# A nanobody against a putative pterin-4-alpha-carbinolamine dehydratase

The starting design is a nanobody that lies across a helix, a loop and a strand of its target, a putative pterin-4-alpha-carbinolamine dehydratase from Gammaproteobacteria. All structures and outcomes here are model predictions, and experiments might show something different.

Target: MSRTPLASQRELQDFLHQYPQWFVQDGRLHREYQFSGFVQAFGFMTRAALLAEAMNHHPDWSNSYNRVRIDLITHASGGITRLDMELAGKMEALAVCGSGVDC

Starting nanobody: QVQLQESGGGLVQAGGSLRLSCAASGRTFEIFRMAWFRQTPGKEREFVAAIFWIDGKTLYADSVKGRLTISRGNAKNTVSLQMNVLKPDDTAVYYCAAIVLDGGLEYRYWGQGTQVTVSS

Predicted starting complex, target first:
Amino acid sequence: MSRTPLASQRELQDFLHQYPQWFVQDGRLHREYQFSGFVQAFGFMTRAALLAEAMNHHPDWSNSYNRVRIDLITHASGGITRLDMELAGKMEALAVCGSGVDC
Amino acid sequence: QVQLQESGGGLVQAGGSLRLSCAASGRTFEIFRMAWFRQTPGKEREFVAAIFWIDGKTLYADSVKGRLTISRGNAKNTVSLQMNVLKPDDTAVYYCAAIVLDGGLEYRYWGQGTQVTVSS
């Protein structure tokens, strides 16, 4: 199977408009999340890891106390693909649910 | 080929207000999003606020929610950052930045920065 195609500029523009806290940094799709504390940040990462594993597509990320910094890229394709945007969208859904808002 | 110029920085007492402005020139029709970042010595630049060019949609960092407002400026191709109820922690160099359609959708264009100092 060949590599997943790079996201078109239009697909990426639409994604960044829909999820405005994300942006491109150093060729990667980037966002920082800030939670109420360490447990909430870690809980988010644990749930996001399950989604990433189900997709077989994993983030480059780090955590410092209540902050989670995330960079998404499809290394095999050399850039941002639909897989990165899909995982980012799933993370956005998790973050809303983790705040106690309706799911 | 976009040039950005900030203005409006200065010294202000805590609780006071300040309005920053950023003027864009050059190929401004390519602007996708304009933003403000800030930086204190020894720390990474911190996102503050952004505005989408086409529809005026805005977003804010949690640390400034309710106190800072980004908007299109009165002059063409400008954005403003209205800063109210300023705290000493808001002291920083404030940078205007732009994402353009032709630049890989990254913040490629930056102004030189304007110093904001909030005294207690």

Numbering runs sequentially along each chain, with no antibody scheme. On the target's helix, Q9, L12, Q13, L16 and H17 meet the binder's F32 in CDR1, F52, D55 and K57 in CDR2, and L101 and L105 in CDR3. The target's loop, P20 to W22, meets the binder's R33 and L59. Further along, the target's F23 to G27 meet the binder's Y107 and E106, while framework E44 forms a salt bridge with the target's R69. Each step makes substitutions in the binder and is compared with the incumbent, the best design so far.

1. With D55L and L105Y, is predicted binding stronger or weaker? Much weaker. In the incumbent, D55 hydrogen-bonds to the target's H17, and L105 rests against the target's L12, Q13 and L16. The variant has no reliable placement on the target. Leucine cannot make the aspartate's bond, and tyrosine may be too large for the leucine's site, but either could be responsible. The starting design stays.

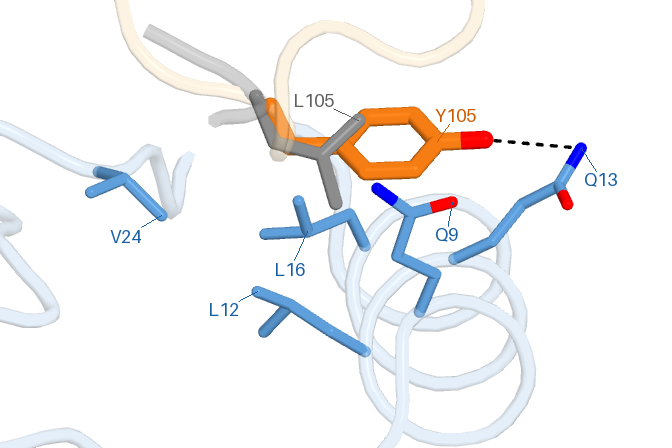
L105Y near the target's Q9, L12, Q13, L16 and V24, with the old side chain gray, the new one orange and target residues blue. Here and below, any dashes link polar atoms that lie close in one sampled model; a bond that most other predictions lack is treated as absent in the text.

2. Do F52Q, D55H, I99W and Y107W together help or hurt predicted binding? They hurt badly, and no convincing complex emerges. F52 had covered the target's L16, H17 and P20, with D55 bonded to H17, while Y107 lay against the target's F23 and I99 grazed it. The substitutions make one nonpolar contact polar and may crowd another with tryptophans, though we cannot apportion the blame.

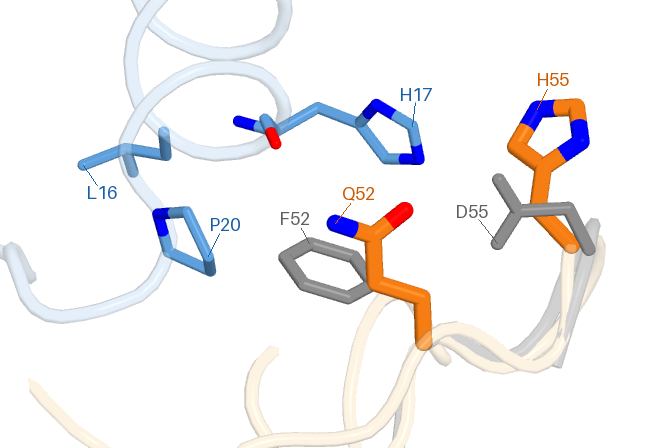
F52Q and D55H, laid onto the earlier design's pose, beside the target's L16, H17 and P20.

3. What verdict describes the predicted effect of R33D, F52Y, L105I and E106L on binding? Decline, and a steep one. The binder's position becomes uncertain. R33 had hydrogen-bonded to the backbone of the target's P20 and W22, and E106 to that of D26 and G27. Neither aspartate nor leucine can reproduce those bonds, but the helix contacts at binder positions 52 and 105 change too, so no single cause stands out.

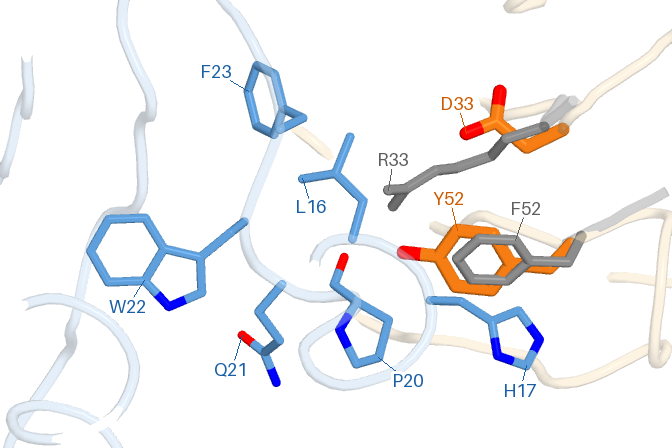
F52Y and R33D, laid onto the earlier design's pose, with the target's L16, H17 and P20 through F23.

4. Is the V100T variant expected to bind more strongly or more weakly? More strongly, and it becomes the incumbent. Threonine keeps valine's branched shape while replacing a methyl with a hydroxyl. Neither residue makes lasting contact with the target from this CDR3 position, so the contacts do not explain the gain.

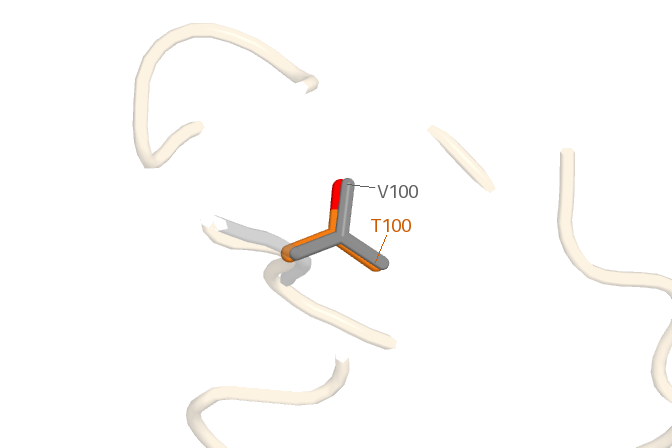
V100T, with no target residue close enough to be drawn.

5. Does combining F32M, F52S, L101I and L105S help or hurt in the model? It hurts greatly, leaving no dependable binding arrangement. All the replaced residues lay along the target's helix: F32 on Q13 and L16, F52 on L16, H17 and P20, L101 by Q9 and Q13, and L105 on L12, Q13 and L16. The serines strip away much nonpolar surface, a plausible cause that this combination cannot isolate.

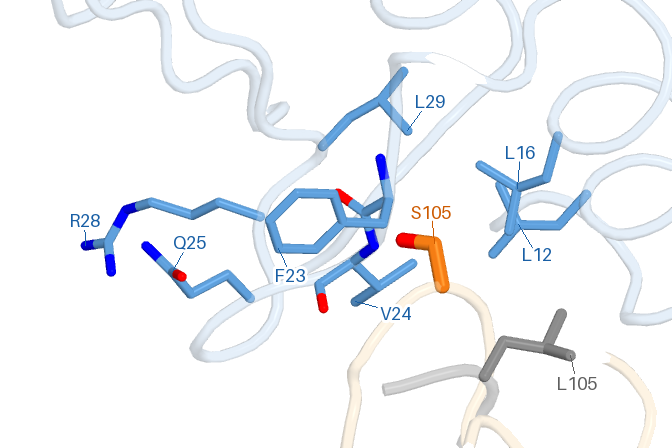
L105S, laid onto the earlier design's pose, with target residues including L12, L16, F23 and V24.

6. What is the computed consequence of E106N for binding? Decline, a large one. E106 lay along the target's V24 and Q25 and bonded to the backbone of D26 and G27; with asparagine, the model cannot settle on a complex. Removing a negative charge near the target's D26 might seem attractive. The result suggests instead that a carboxylate is useful here, perhaps because it accepts backbone hydrogen bonds so well.

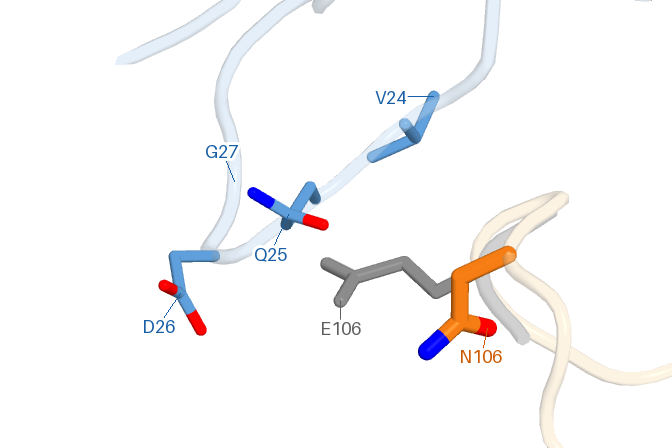
E106N beside the target's V24, Q25, D26 and G27.

7. Which word fits the predicted binding of K57F, stronger or weaker? Weaker, by a wide margin. K57, in CDR2, hydrogen-bonded to the backbone of the target's H17, at the end of the helix, where exposed carbonyls suit a positive donor. Phenylalanine has neither charge nor donor, which may be why the variant finds no credible placement.

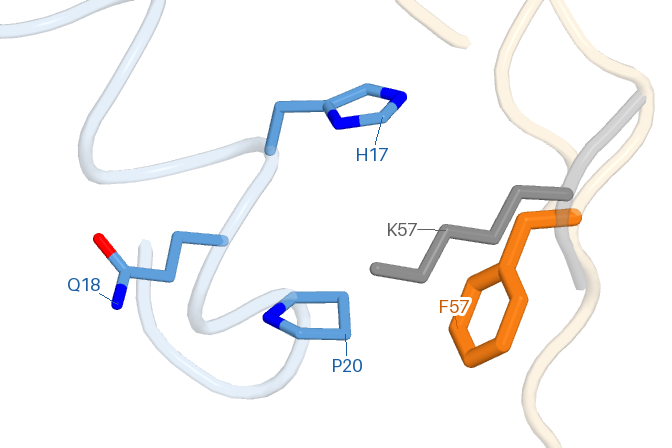
K57F near the target's H17, Q18 and P20.

8. Is Y107S predicted to help or hurt? It hurts severely. The CDR3 tyrosine lay against the target's F23, and with serine the complex is no longer well defined. Serine keeps a hydroxyl but gives up the ring, so the aromatic surface is probably what counts.

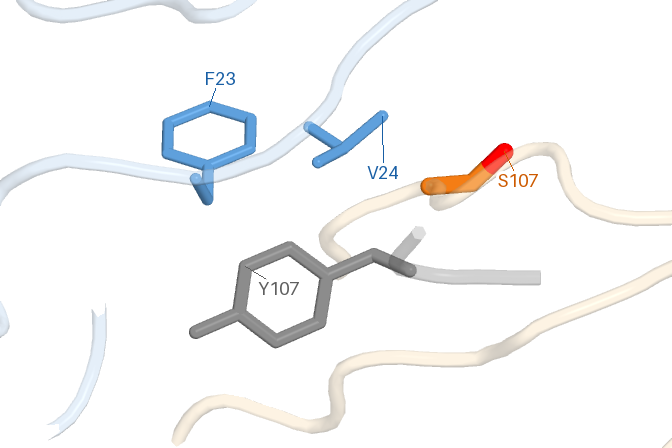
Y107S beside the target's F23 and V24.

9. How would you sum up the modelled effect of G56D with I99A? Improvement, and both are carried forward. Position 56 in CDR2 has no persistent target contact before or after, and alanine at 99 gives up a faint touch on the target's F23. Elsewhere, R33 recovers its bond to the backbone of the target's W22, and L101 and L105 pack against the target's Q9. The loops may be settling more favorably, though neither substitution can be credited alone.

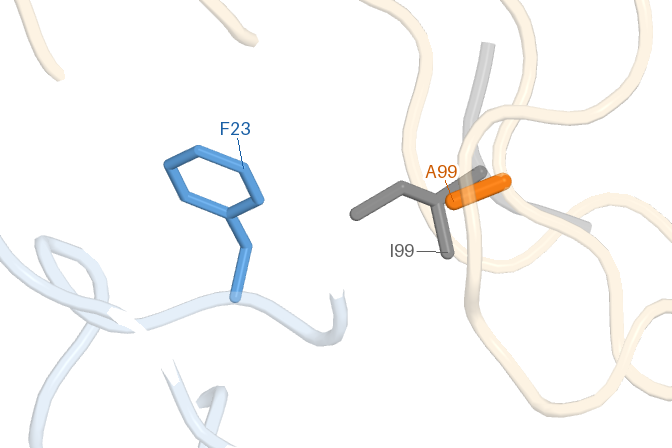
I99A near the target's F23.

10. Do R33D and G104A make predicted binding stronger or weaker? Far weaker, with no trustworthy complex. G104 in CDR3 only brushed the target's Q9 and V24, whereas R33 bonded to the backbone of the target's P20 and W22. Replacing a long positive donor with a short acid would leave those carbonyls unpartnered. That makes R33D the likelier culprit, although it is not tested alone.

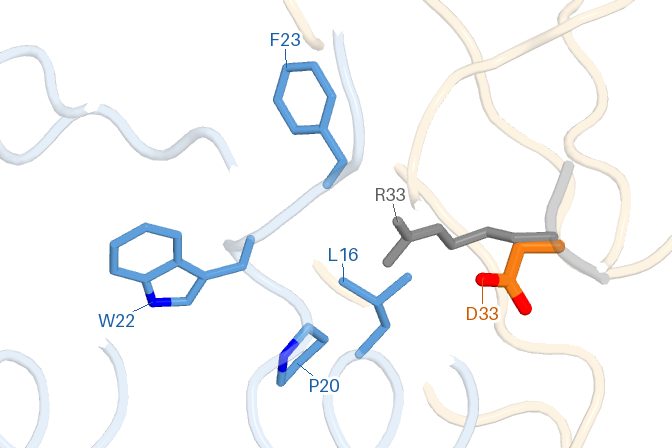
R33D, laid onto the earlier design's pose, with the target's L16, P20, W22 and F23.

11. Would F32H, D55L, K57T and G104R help or hurt, according to the model? They hurt a great deal, and the binder has no clear docking position. D55 and K57 had held the target's H17 by its side chain and backbone, and F32 had covered the target's Q13 and L16. All are altered, while a bulky arginine replaces a glycine close to the target's surface. Any of these could contribute.

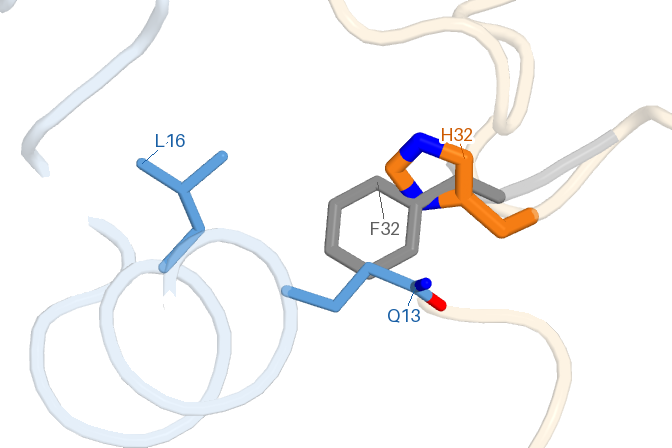
F32H, laid onto the earlier design's pose, beside the target's Q13 and L16.

12. What verdict fits the predicted binding change for K57R with L105S? Decline, again a large one, with the placement unresolved. Arginine keeps the charge and donor capacity that K57 offered the target's H17. Serine, however, can hardly replace L105 against the target's Q9, L12, Q13 and L16. Chemistry points toward L105S, but the pairing does not clear arginine.

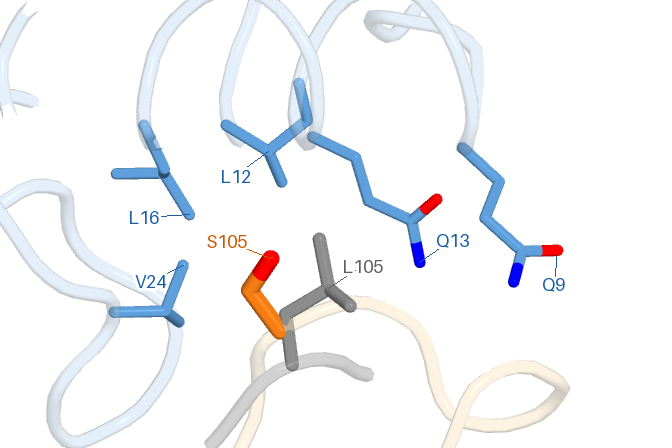
L105S with the target's Q9, L12, Q13, L16 and V24.

13. Is computed binding stronger or weaker with F29S? Neither; it is about equal, and the incumbent stays. This position is in CDR1, but neither phenylalanine nor serine keeps contact with the target. Being in a CDR does not by itself make a residue part of the interface.

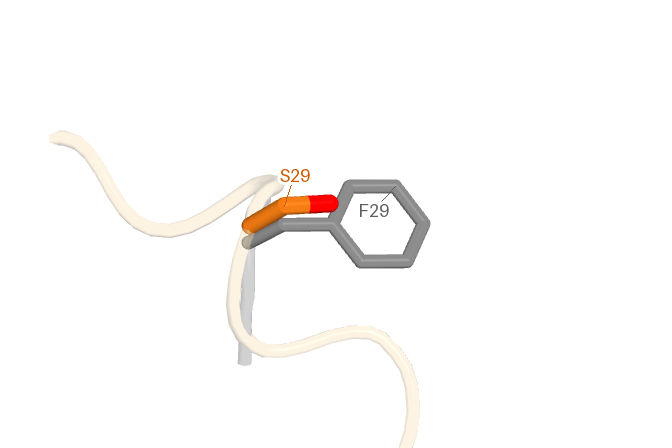
F29S, with no target residue near enough to be shown.

14. Do F52Y, L59A, G104A and E106D help or hurt predicted binding? They help, and all enter the incumbent. Y52 keeps the packing on the target's L16, H17 and P20 and adds hydrogen bonds to the backbone of L16 and H17. A59 retains the target's P20 but leaves Q21, and A104 lightly touches the target's L12 and V24. D106 keeps its charge and the contact with the target's V24, though it loses Q25 and the backbone bonds. The binder's F37 and F47 now reach the target's F23, and K57 reaches P20, while L101 stops packing on Q9. The gain belongs to the group, but it shows that G104A can be tolerated, strengthening the case against R33D in step 10.

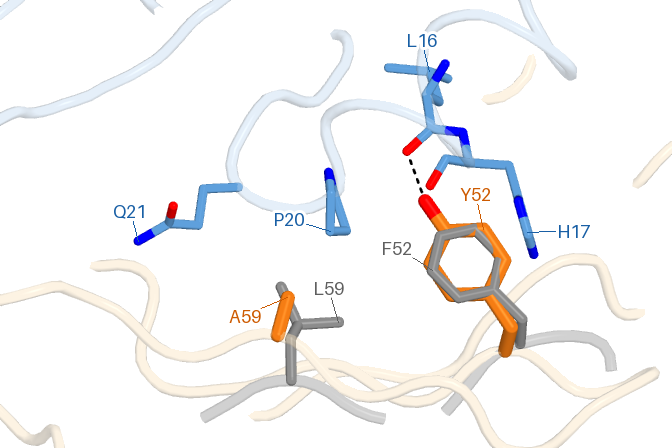
F52Y and L59A with the target's L16, H17, P20 and Q21.

15. What does the model expect A59F to do to binding? Decline, and sharply. The ring reaches the target's Q21 as well as P20, and D106 gains contact with the target's Q25 and the backbone of D26 and G27. Yet the binder's Y52 loses its bond to H17, K57 leaves P20, and Y60 loses a backbone bond to Q21. Since leucine and alanine both fit at 59, the ring probably wedges its neighbors away from the target.

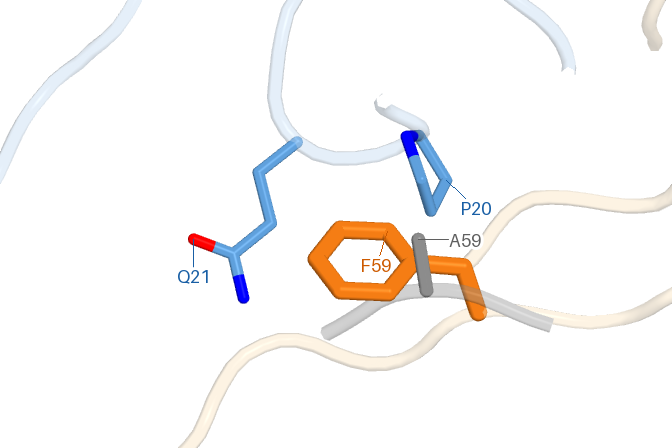
A59F beside the target's P20 and Q21.

16. Should we expect stronger or weaker binding from G103Q with L105W? The prediction is much weaker. G103 in CDR3 made a backbone hydrogen bond to the target's Q9, which glutamine only skims. W105 touches the target's L12 and V24 but gives up Q9, Q13 and L16. The binder's F32 also loses L16, and R33 loses its bonds to P20 and W22. Added bulk at either position may be prying the surfaces apart.

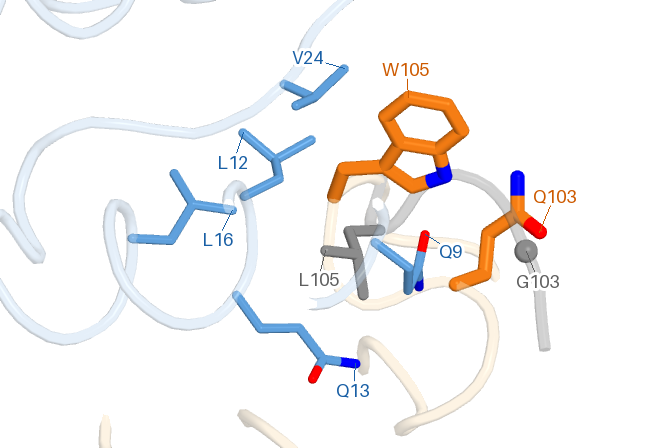
L105W and G103Q with the target's Q9, L12, Q13, L16 and V24.

17. Does L105N help or hurt modelled binding? It hurts considerably. Of leucine's partners on the target, Q9, L12, Q13 and L16, asparagine keeps only L16. The binder's F32 slips off L16, L101 loses its backbone bond to Q9, and framework E46 comes near the like charge of the target's E32. Asparagine is close to leucine in size, so this lone substitution suggests that the site needs a nonpolar side chain.

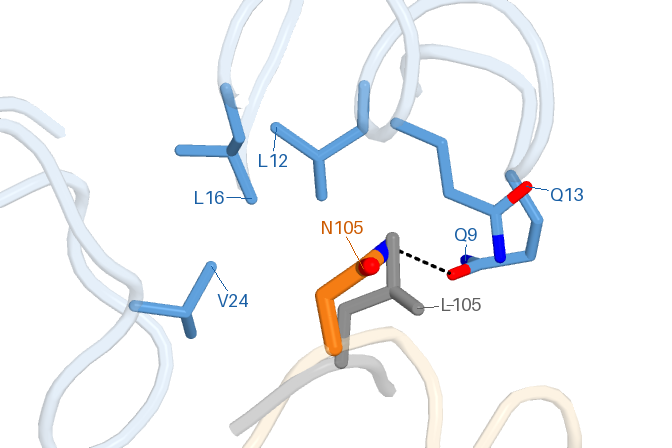
L105N with the target's Q9, L12, Q13, L16 and V24.

18. What word describes the predicted consequence of Y52F for binding? Improvement, making this the new incumbent. Removing the hydroxyl gives up hydrogen bonds to the backbone of the target's L16 and H17, but the ring still covers L16, H17 and P20. The binder's K57 leaves P20, while E44 gains packing on the target's R69, F47 a backbone bond to E32, and D106 contact with Q25. The hydroxyl's bonds may not have repaid the cost of burying it, and the gain in step 14 probably came from the other substitutions.

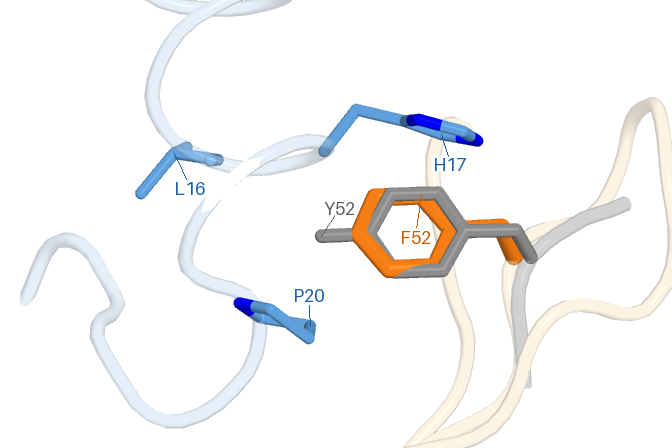
Y52F beside the target's L16, H17 and P20.

The best design overall is the one from step 18, carrying G56D, L59A, I99A, V100T, G104A and E106D. It is predicted to bind far better than the starting design, with a confidently modelled interface.

Final nanobody: QVQLQESGGGLVQAGGSLRLSCAASGRTFEIFRMAWFRQTPGKEREFVAAIFWIDDKTAYADSVKGRLTISRGNAKNTVSLQMNVLKPDDTAVYYCAAATLDGALDYRYWGQGTQVTVSS

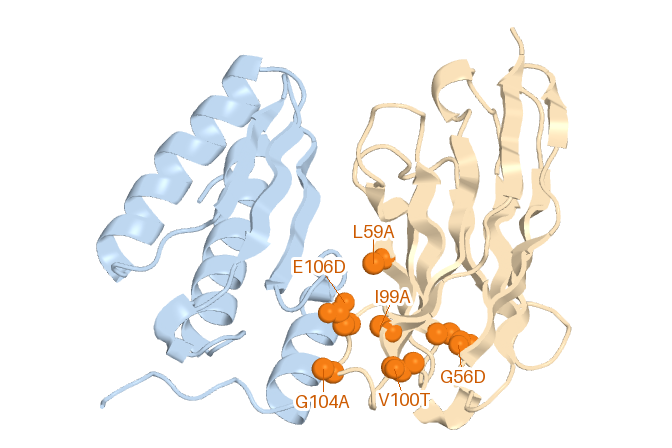
The whole final complex, with the target pale blue, the binder pale orange and side chains that differ from the start as orange spheres.

So what does this target want from a binder? On the target's helix, the predictions favor nonpolar side chains of well-matched size: leucine at binder position 105 and phenylalanines at 32 and 52, gathered around the target's L16. The target's F23 draws aromatic partners, namely Y107 and the framework's F37 and F47.

Around this packing, the predictions favor charged side chains that can bond to exposed backbone: R33 for the target's P20 and W22, K57 for its H17, and an acid at 106 for the turn at its D26 and G27. The binder's D55 holds the target's H17 side chain, and framework E44 and D62 form salt bridges with the target's R69 and R31. Support is most direct at 52, 57, 59, 105, 106 and 107, where single substitutions were tried.

The predictions also favor small residues at 59, 99 and 104, though these arrived in combinations. They argue against a ring at 59, polar or oversized residues at 105, removing the charge at 57 or 106, removing the ring at 107, and adding a hydroxyl at 52 just to gain hydrogen bonds.